# Design review: a minibinder against an Acinetobacter ABM domain-containing protein

The target was an ABM domain-containing protein from Acinetobacter.

Target sequence: MVIEQAQITVHAGQEQAFEKKFYEVSEVFRNTEGCQKFRLLRGIDHPQNYALVIQWTSKEIHEAFMQTAEFKQWFTAIKPFLAERIKMEHFERTL

Starting binder: SIMRRMADRMKELFEEVKRTGSLELADEFLTLYIKFMFHPAPPEEEDPEEDELLFRHFDEMQKLMKKLIEAEKKKLGQ

A model of the two together, with the target as the first chain:
């Protein structure tokens, strides 16, 4: 089990539009075998900042998903909102 | 580094697509950019100027692909 954390910063004033678009296109995560759950978290201190947290069965499944046409379509839909490169880190549970 | 190799290949692909109009190479660029964007890079591998350049190249590539696809549809619709 691997937990993915993607730190996303959106353009100022586009927060609500980003959230709406994200939920419109988030079906790709629900439809992917090995994507166990995902959450989009809005920054309280900095509302332009988001964390996309995804639980994957394995790192290999996550890597394979990122090569799919479905993921490319998802990324193309959200890219206009991104103010900078996404910051990625992967975790495993300790307990 | 993997980040350097991806960035160098993307710059090459960007110029090739502008020169040839190849949708196949444009798709390769987009696929590689997504890998680059989601690669967990340590701080010593980060290059902000290069990241900004490639960020703009992605947007330019998306615009170019839309034009190429519309031109192809127009041919088929005639």
């Amino acid at each position: 089990m691997v937990i993915e954390q993607a730190q996303i910063t959106v353009h100022a004033g586009q927060e609500q539009a980003f959230e709406k678009k994200f939920y419109e296109v988030s079906e790709v995560f629900r439809n992917t075998e090995g994507c166990q759950k995902f959450r989009l978290l809005r920054g309280i201190d900095h509302p332009q900042n988001y964390a996309l947290v995804i639980q994957w069965t394995s790192k290999e499944i996550h890597e394979a998903f990122m090569q799919t046409a479905e993921f490319k379509q998802w990324f193309t839909a959200i890219k206009p909102f991104l103010a900078e490169r996404i910051k990625m880190e992967h975790f495993e549970r300790t307990l | 580094s993997i980040m350097r190799r991806m960035a160098d290949r993307m710059k090459e692909l960007f110029e090739e697509v502008k020169r040839t109009g190849s949708l196949e190479l444009a798709d390769e660029f987009l696929t590689l950019y997504i890998k680059f964007m989601f690669h967990p890079a340590p701080p010593e591998e980060e290059d902000p100027e290069e990241d900004e350049l490639l960020f703009r190249h992605f947007d330019e590539m998306q615009k170019l692909m839309k034009k190429l696809i519309e031109a192809e549809k127009k041919k088929l619709g005639q």

All structures and binding effects described here were computed, and would need experiments to confirm them.

## Helix 2 beside target Gln67 and Lys72

The first step was K35Y, in binder helix 2, and predicted binding was far worse than that of the starting design. Lys35 had rested against target Gln67. With tyrosine, the binder could not be placed reliably on the target, so there were no new contacts to interpret. A rigid ring may have fitted poorly where a flexible chain had been.

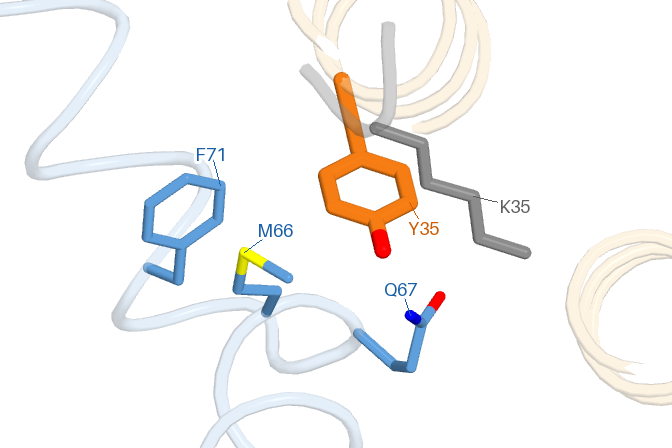
K35Y near target Met66, Gln67 and Phe71, with the old side chain gray, the new one orange and target residues blue. Here and below, any dashes link polar atoms that lie close in one sampled model; the discussion ignores those that don't recur across predictions.

Following D27E, also in helix 2, the binder was expected to bind about as tightly as the parent, meaning the best design so far. Asp27 had formed a salt bridge with target Lys72, whereas the longer glutamate found no lasting partner. Either that bridge mattered little or shifts elsewhere offset its loss, among them a new bridge from binder Asp51 to target Arg85. The swap was not kept.

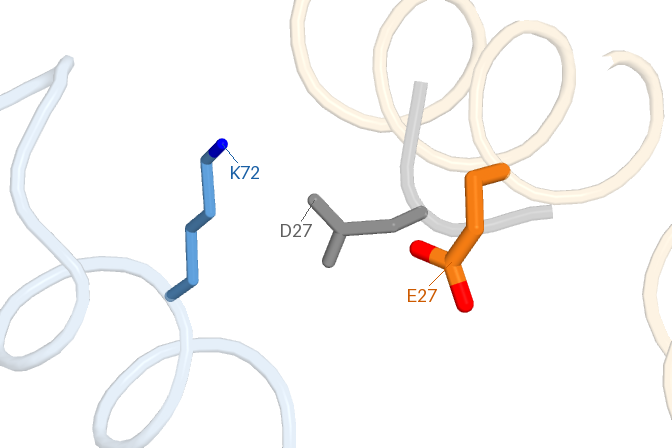
D27E shown with target Lys72.

## Helix 3 along target Phe75, Thr76 and Lys79

The Q62S swap in helix 3 was judged inconsequential for predicted binding and was set aside. Binder Gln62 had only grazed target Thr76, and the shorter serine made no consistent contact, so there was probably little to lose.

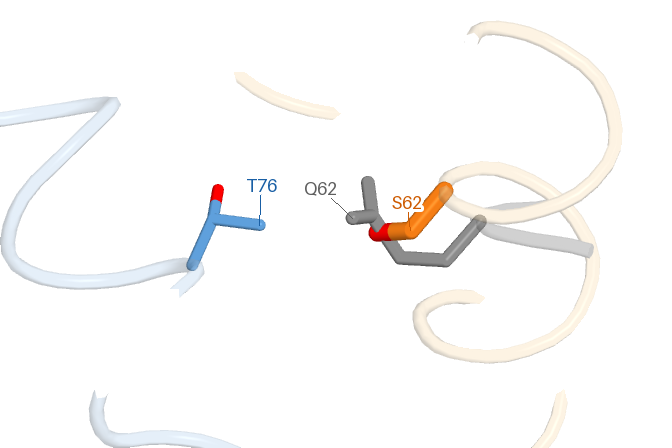
Q62S shown with target Thr76.

With Q62M, the binder was predicted to grip the target better, and this became the parent. Methionine also just brushed Thr76, but elsewhere binder Leu30 settled against target Lys72, while target Arg85 gained a salt bridge from binder Glu46 and packing from Phe55. Since serine had made no difference, a longer nonpolar side chain may have helped indirectly by adjusting how the helices sat.

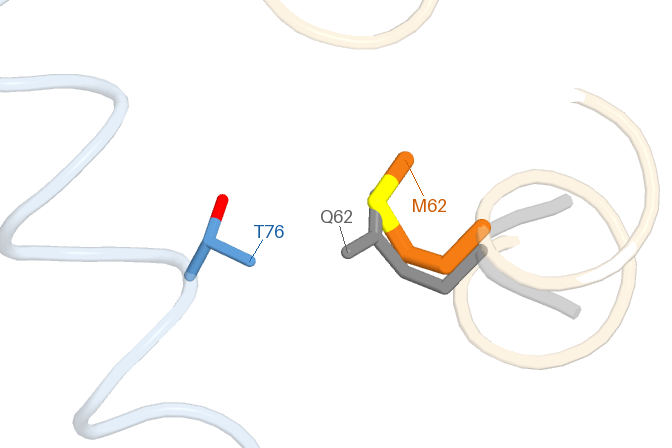
Q62M shown with target Thr76.

Modelled binding after F58E, in helix 3, was worse than that of the parent, so Phe58 stayed. Its ring had lain against target Phe75 and Lys79. Glutamate still touched Lys79 and added a salt bridge to it, but lost Phe75, and binder Phe55 drew away from target Ala83 and Arg85. The charge pair apparently did not repay the lost nonpolar packing.

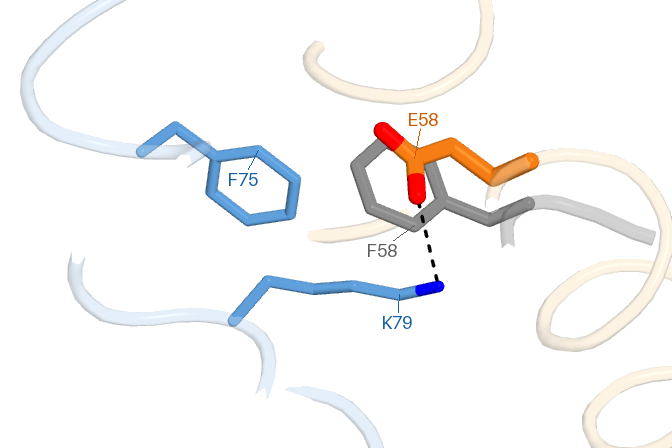
F58E shown with target Phe75 and Lys79.

## Helix 2 against target Phe71 and Phe75

Following I34L, in helix 2, the binder was expected to bind far less tightly, and the swap was dropped. Ile34 had nestled among target Phe71, Lys72 and Phe75, while the leucine variant gave no trustworthy bound arrangement. The two residues share size and hydrophobic character but branch at different carbons, which suggested that this site was sensitive to shape.

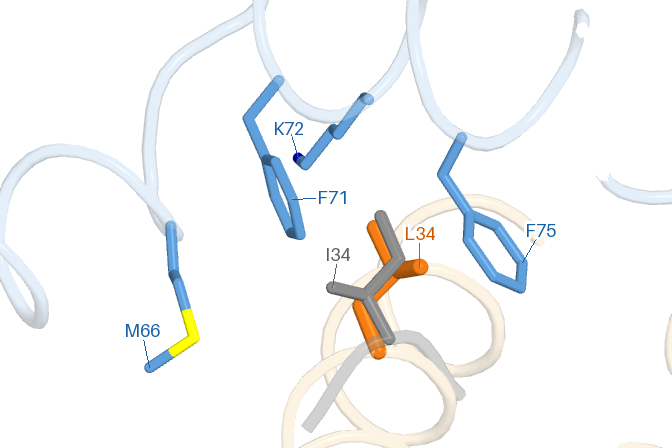
I34L amid target Met66, Phe71, Lys72 and Phe75.

## Around target Arg85

The computed verdict on D51N, in helix 3, was beneficial, and the swap joined Q62M in the parent. Asp51 had leaned on target Arg85, whereas the neutral asparagine hardly reached it. The contacts did not explain the gain, though removing a charge from a very acidic stretch of the binder may have eased internal repulsion.

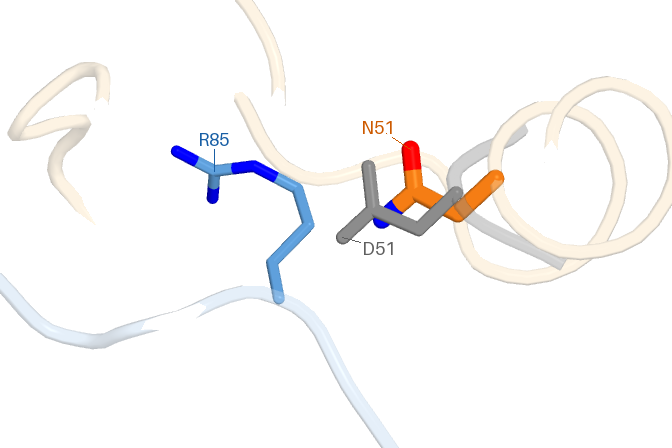
D51N shown with target Arg85.

With F36I, in helix 2, the modelled grip was about the same, and the parent stood. Isoleucine gave up the ring's packing against target Arg85 but preserved the backbone hydrogen bond to it, so the ring seemed dispensable. Elsewhere, binder Leu54 reached Arg85 and Phe58 reached target Thr76, while Phe38 lost target Trp74.

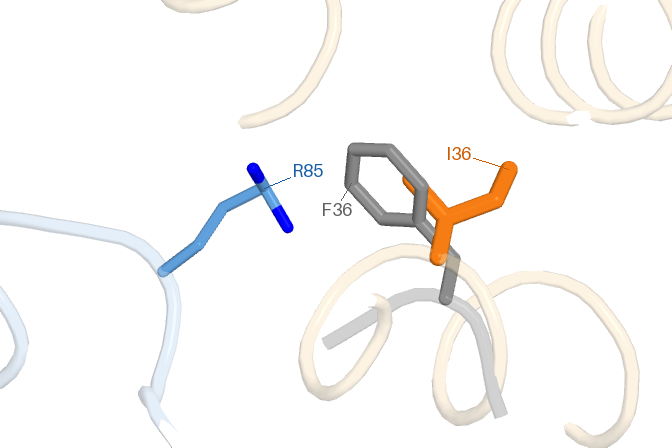
F36I shown with target Arg85.

## Helix 2, on and off the contact face

Predicted binding after F29Y, in helix 2, was better than that of the parent, and the swap was carried forward with D51N/Q62M. Neither ring made steady contact with the target. Binder Phe58 and Met62 now lay against target Thr76, while Phe38 lost target Trp74. The added hydroxyl presumably acted through the binder's own structure, by a route the contacts left unclear.

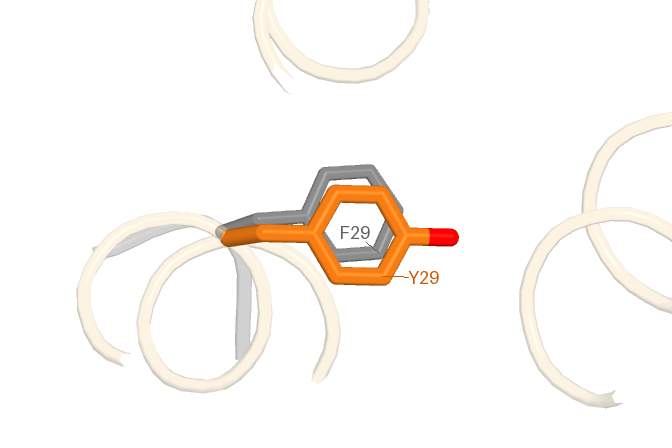
F29Y, with no target residue close enough to be drawn.

Following F38D, at the end of helix 2, the binder was expected to bind far less tightly, so Phe38 was retained. Its ring had sat among target Met66, Phe71, Phe75, Ile86 and Met88, of which aspartate kept only Met66. The acid formed hydrogen bonds to target His62 and His90 but lay near the like charge of target Glu4. Binder Met3 and Leu30 also lost contacts, though others were gained. Stripping a hydrophobic pocket of its ring and inserting a repelled charge probably outweighed the new bonds.

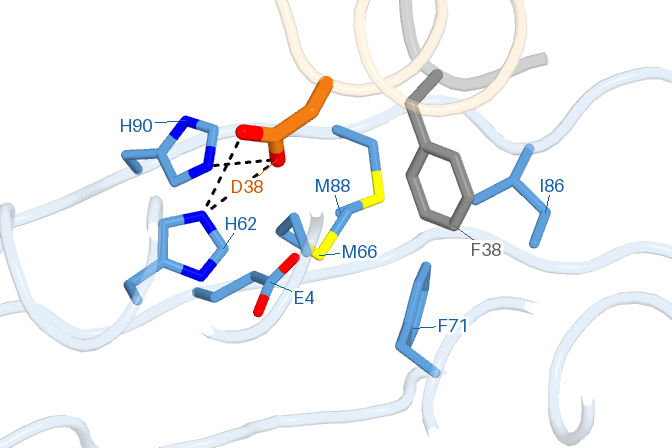
F38D amid target Glu4, His62, Met66, Phe71, Ile86, Met88 and His90.

The next step, Y33F in helix 2, was computed to be inconsequential and was not adopted. Both rings lay against target Phe75 and Lys79, suggesting that the hydroxyl added little. Lys79 gained a salt bridge with binder Asp59 and lost its contact with Met37.

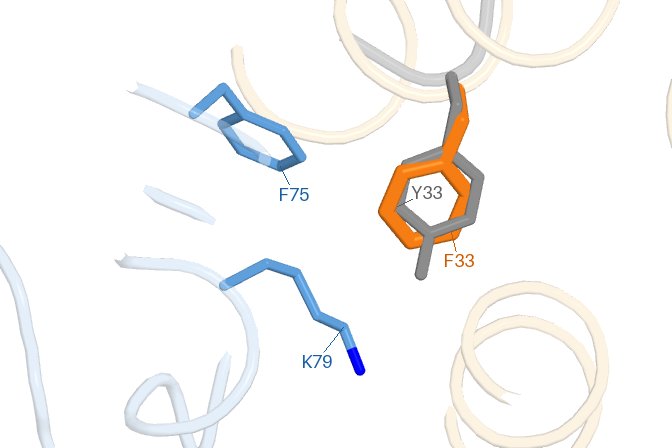
Y33F shown with target Phe75 and Lys79.

## Side-chain and backbone contacts with target Arg85

With M3L, in helix 1, the binder was predicted to hold the target about equally well, and Met3 stayed. Leucine rested against target Arg85 as methionine had, so either nonpolar chain appeared adequate.

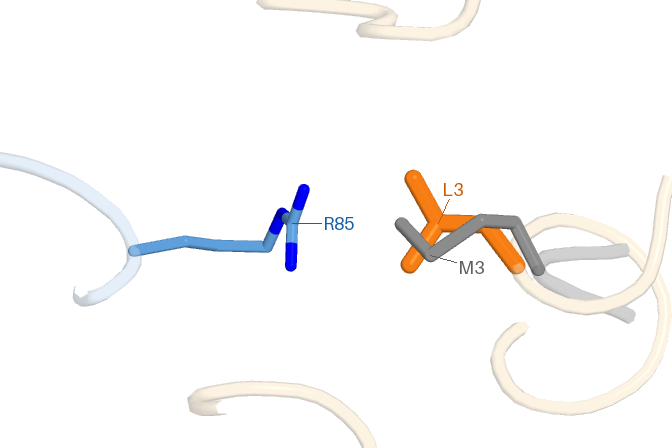
M3L shown with target Arg85.

Computed binding after F36Y, in helix 2, was on par with that of the parent, which was retained. Tyrosine preserved both the packing and the backbone hydrogen bond with target Arg85, and its hydroxyl found no new target partner.

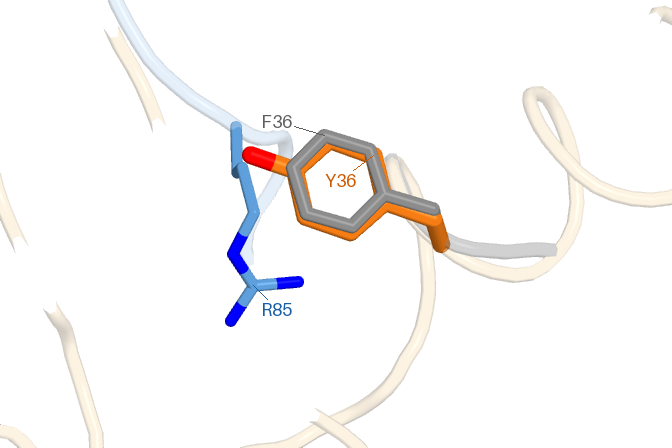
F36Y shown with target Arg85.

Following H39L, in the loop after helix 2, the binder was expected to bind about as tightly as before, and the swap was left out. Both residues hydrogen-bonded to target Arg85 through the backbone, which probably explained why such different side chains were interchangeable.

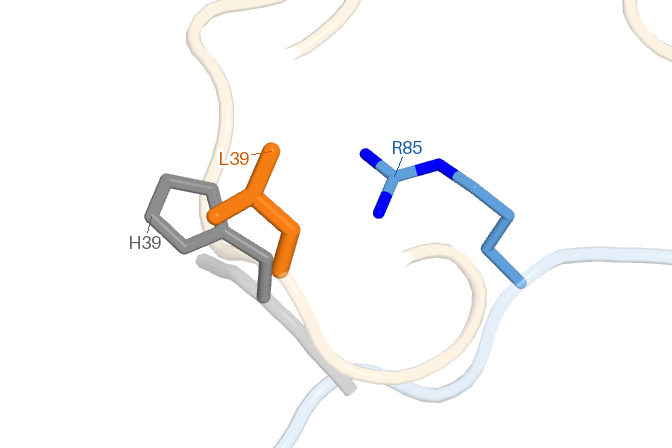
H39L shown with target Arg85.

The prediction for F36E, in helix 2, was strongly detrimental, and the swap was rejected. Glutamate kept the backbone hydrogen bond to target Arg85 and replaced the packing with a salt bridge. Its neighbour Met37 lost target Lys79 and Leu82, and traded a backbone-to-backbone hydrogen bond with target Ile86 for simple packing. New contacts from binder Phe55 evidently did not compensate. Because isoleucine had been tolerated, the likely cause was the charge and the disturbance of Met37, more than the missing ring.

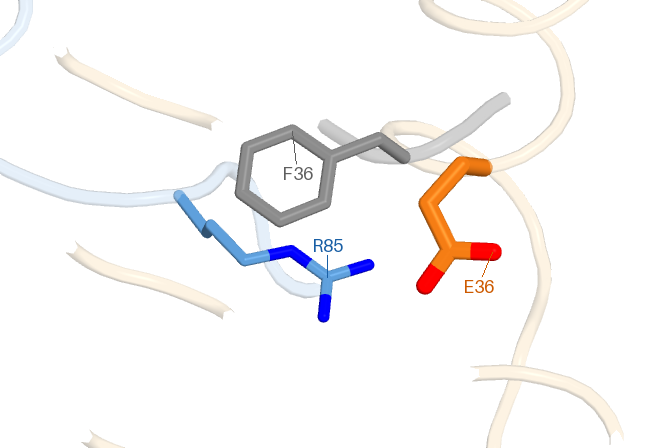
F36E shown with target Arg85.

## Helix 3 opposite target Lys79

With F58D, in helix 3, the binder was predicted to grip the target far worse, and the parent stood. Phe58 had covered target Phe75, Thr76 and Lys79, whereas aspartate reached only Lys79, forming a salt bridge. Binder Asp59 also paired with Lys79, but Met37 lost that residue, and Leu30 and Met62 lost Thr76. As with glutamate, charge pairing seemed a poor substitute for a broad nonpolar ring.

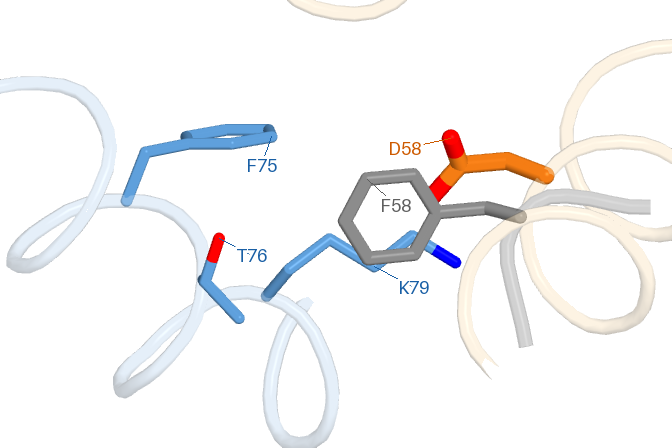
F58D shown with target Phe75, Thr76 and Lys79.

## The interface as a whole

The best design carried F29Y/D51N/Q62M. It was predicted to bind far better than the starting binder, with a confidently modelled interface.

Final binder: SIMRRMADRMKELFEEVKRTGSLELADEYLTLYIKFMFHPAPPEEEDPEENELLFRHFDEMMKLMKKLIEAEKKKLGQ

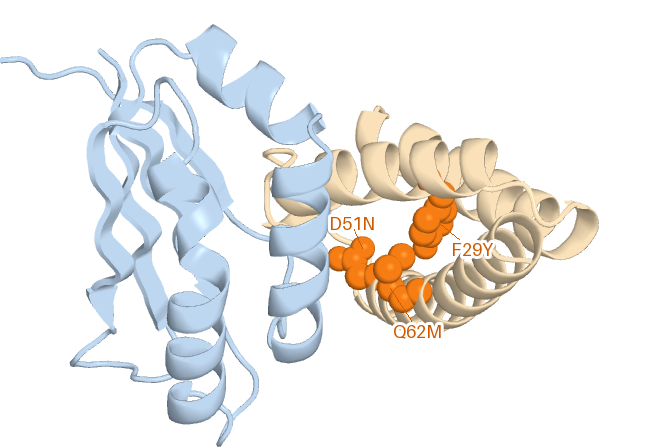
The final complex, with the target pale blue, the binder pale orange and the side chains changed by F29Y/D51N/Q62M as orange spheres.

The predictions favored a nonpolar binder face over the target surface around Phe71 and Phe75. Its key positions were Ile34, where even leucine failed, Phe38 in the hydrophobic pocket, and Phe58 across target Phe75, Thr76 and Lys79. Only acids were tried in place of those two rings, so other nonpolar residues remained untested. Binder position 33 accepted tyrosine or phenylalanine, while position 35 strongly preferred lysine to tyrosine.

Along the target's Arg85 and Ile86 loop, the favored designs kept backbone hydrogen bonds from binder positions 36, 37 and 39. Position 36 accepted phenylalanine, tyrosine or isoleucine, and positions 3 and 39 tolerated leucine. The gains came at or beyond the edge of the interface, from binder Tyr29, Asn51 and Met62, and were probably largely indirect.

Above all, the predictions favored keeping acids out of binder positions 36, 38 and 58. Target Lys79 and Arg85 offered salt bridges, but each swap that traded a ring for one of those bridges weakened predicted binding.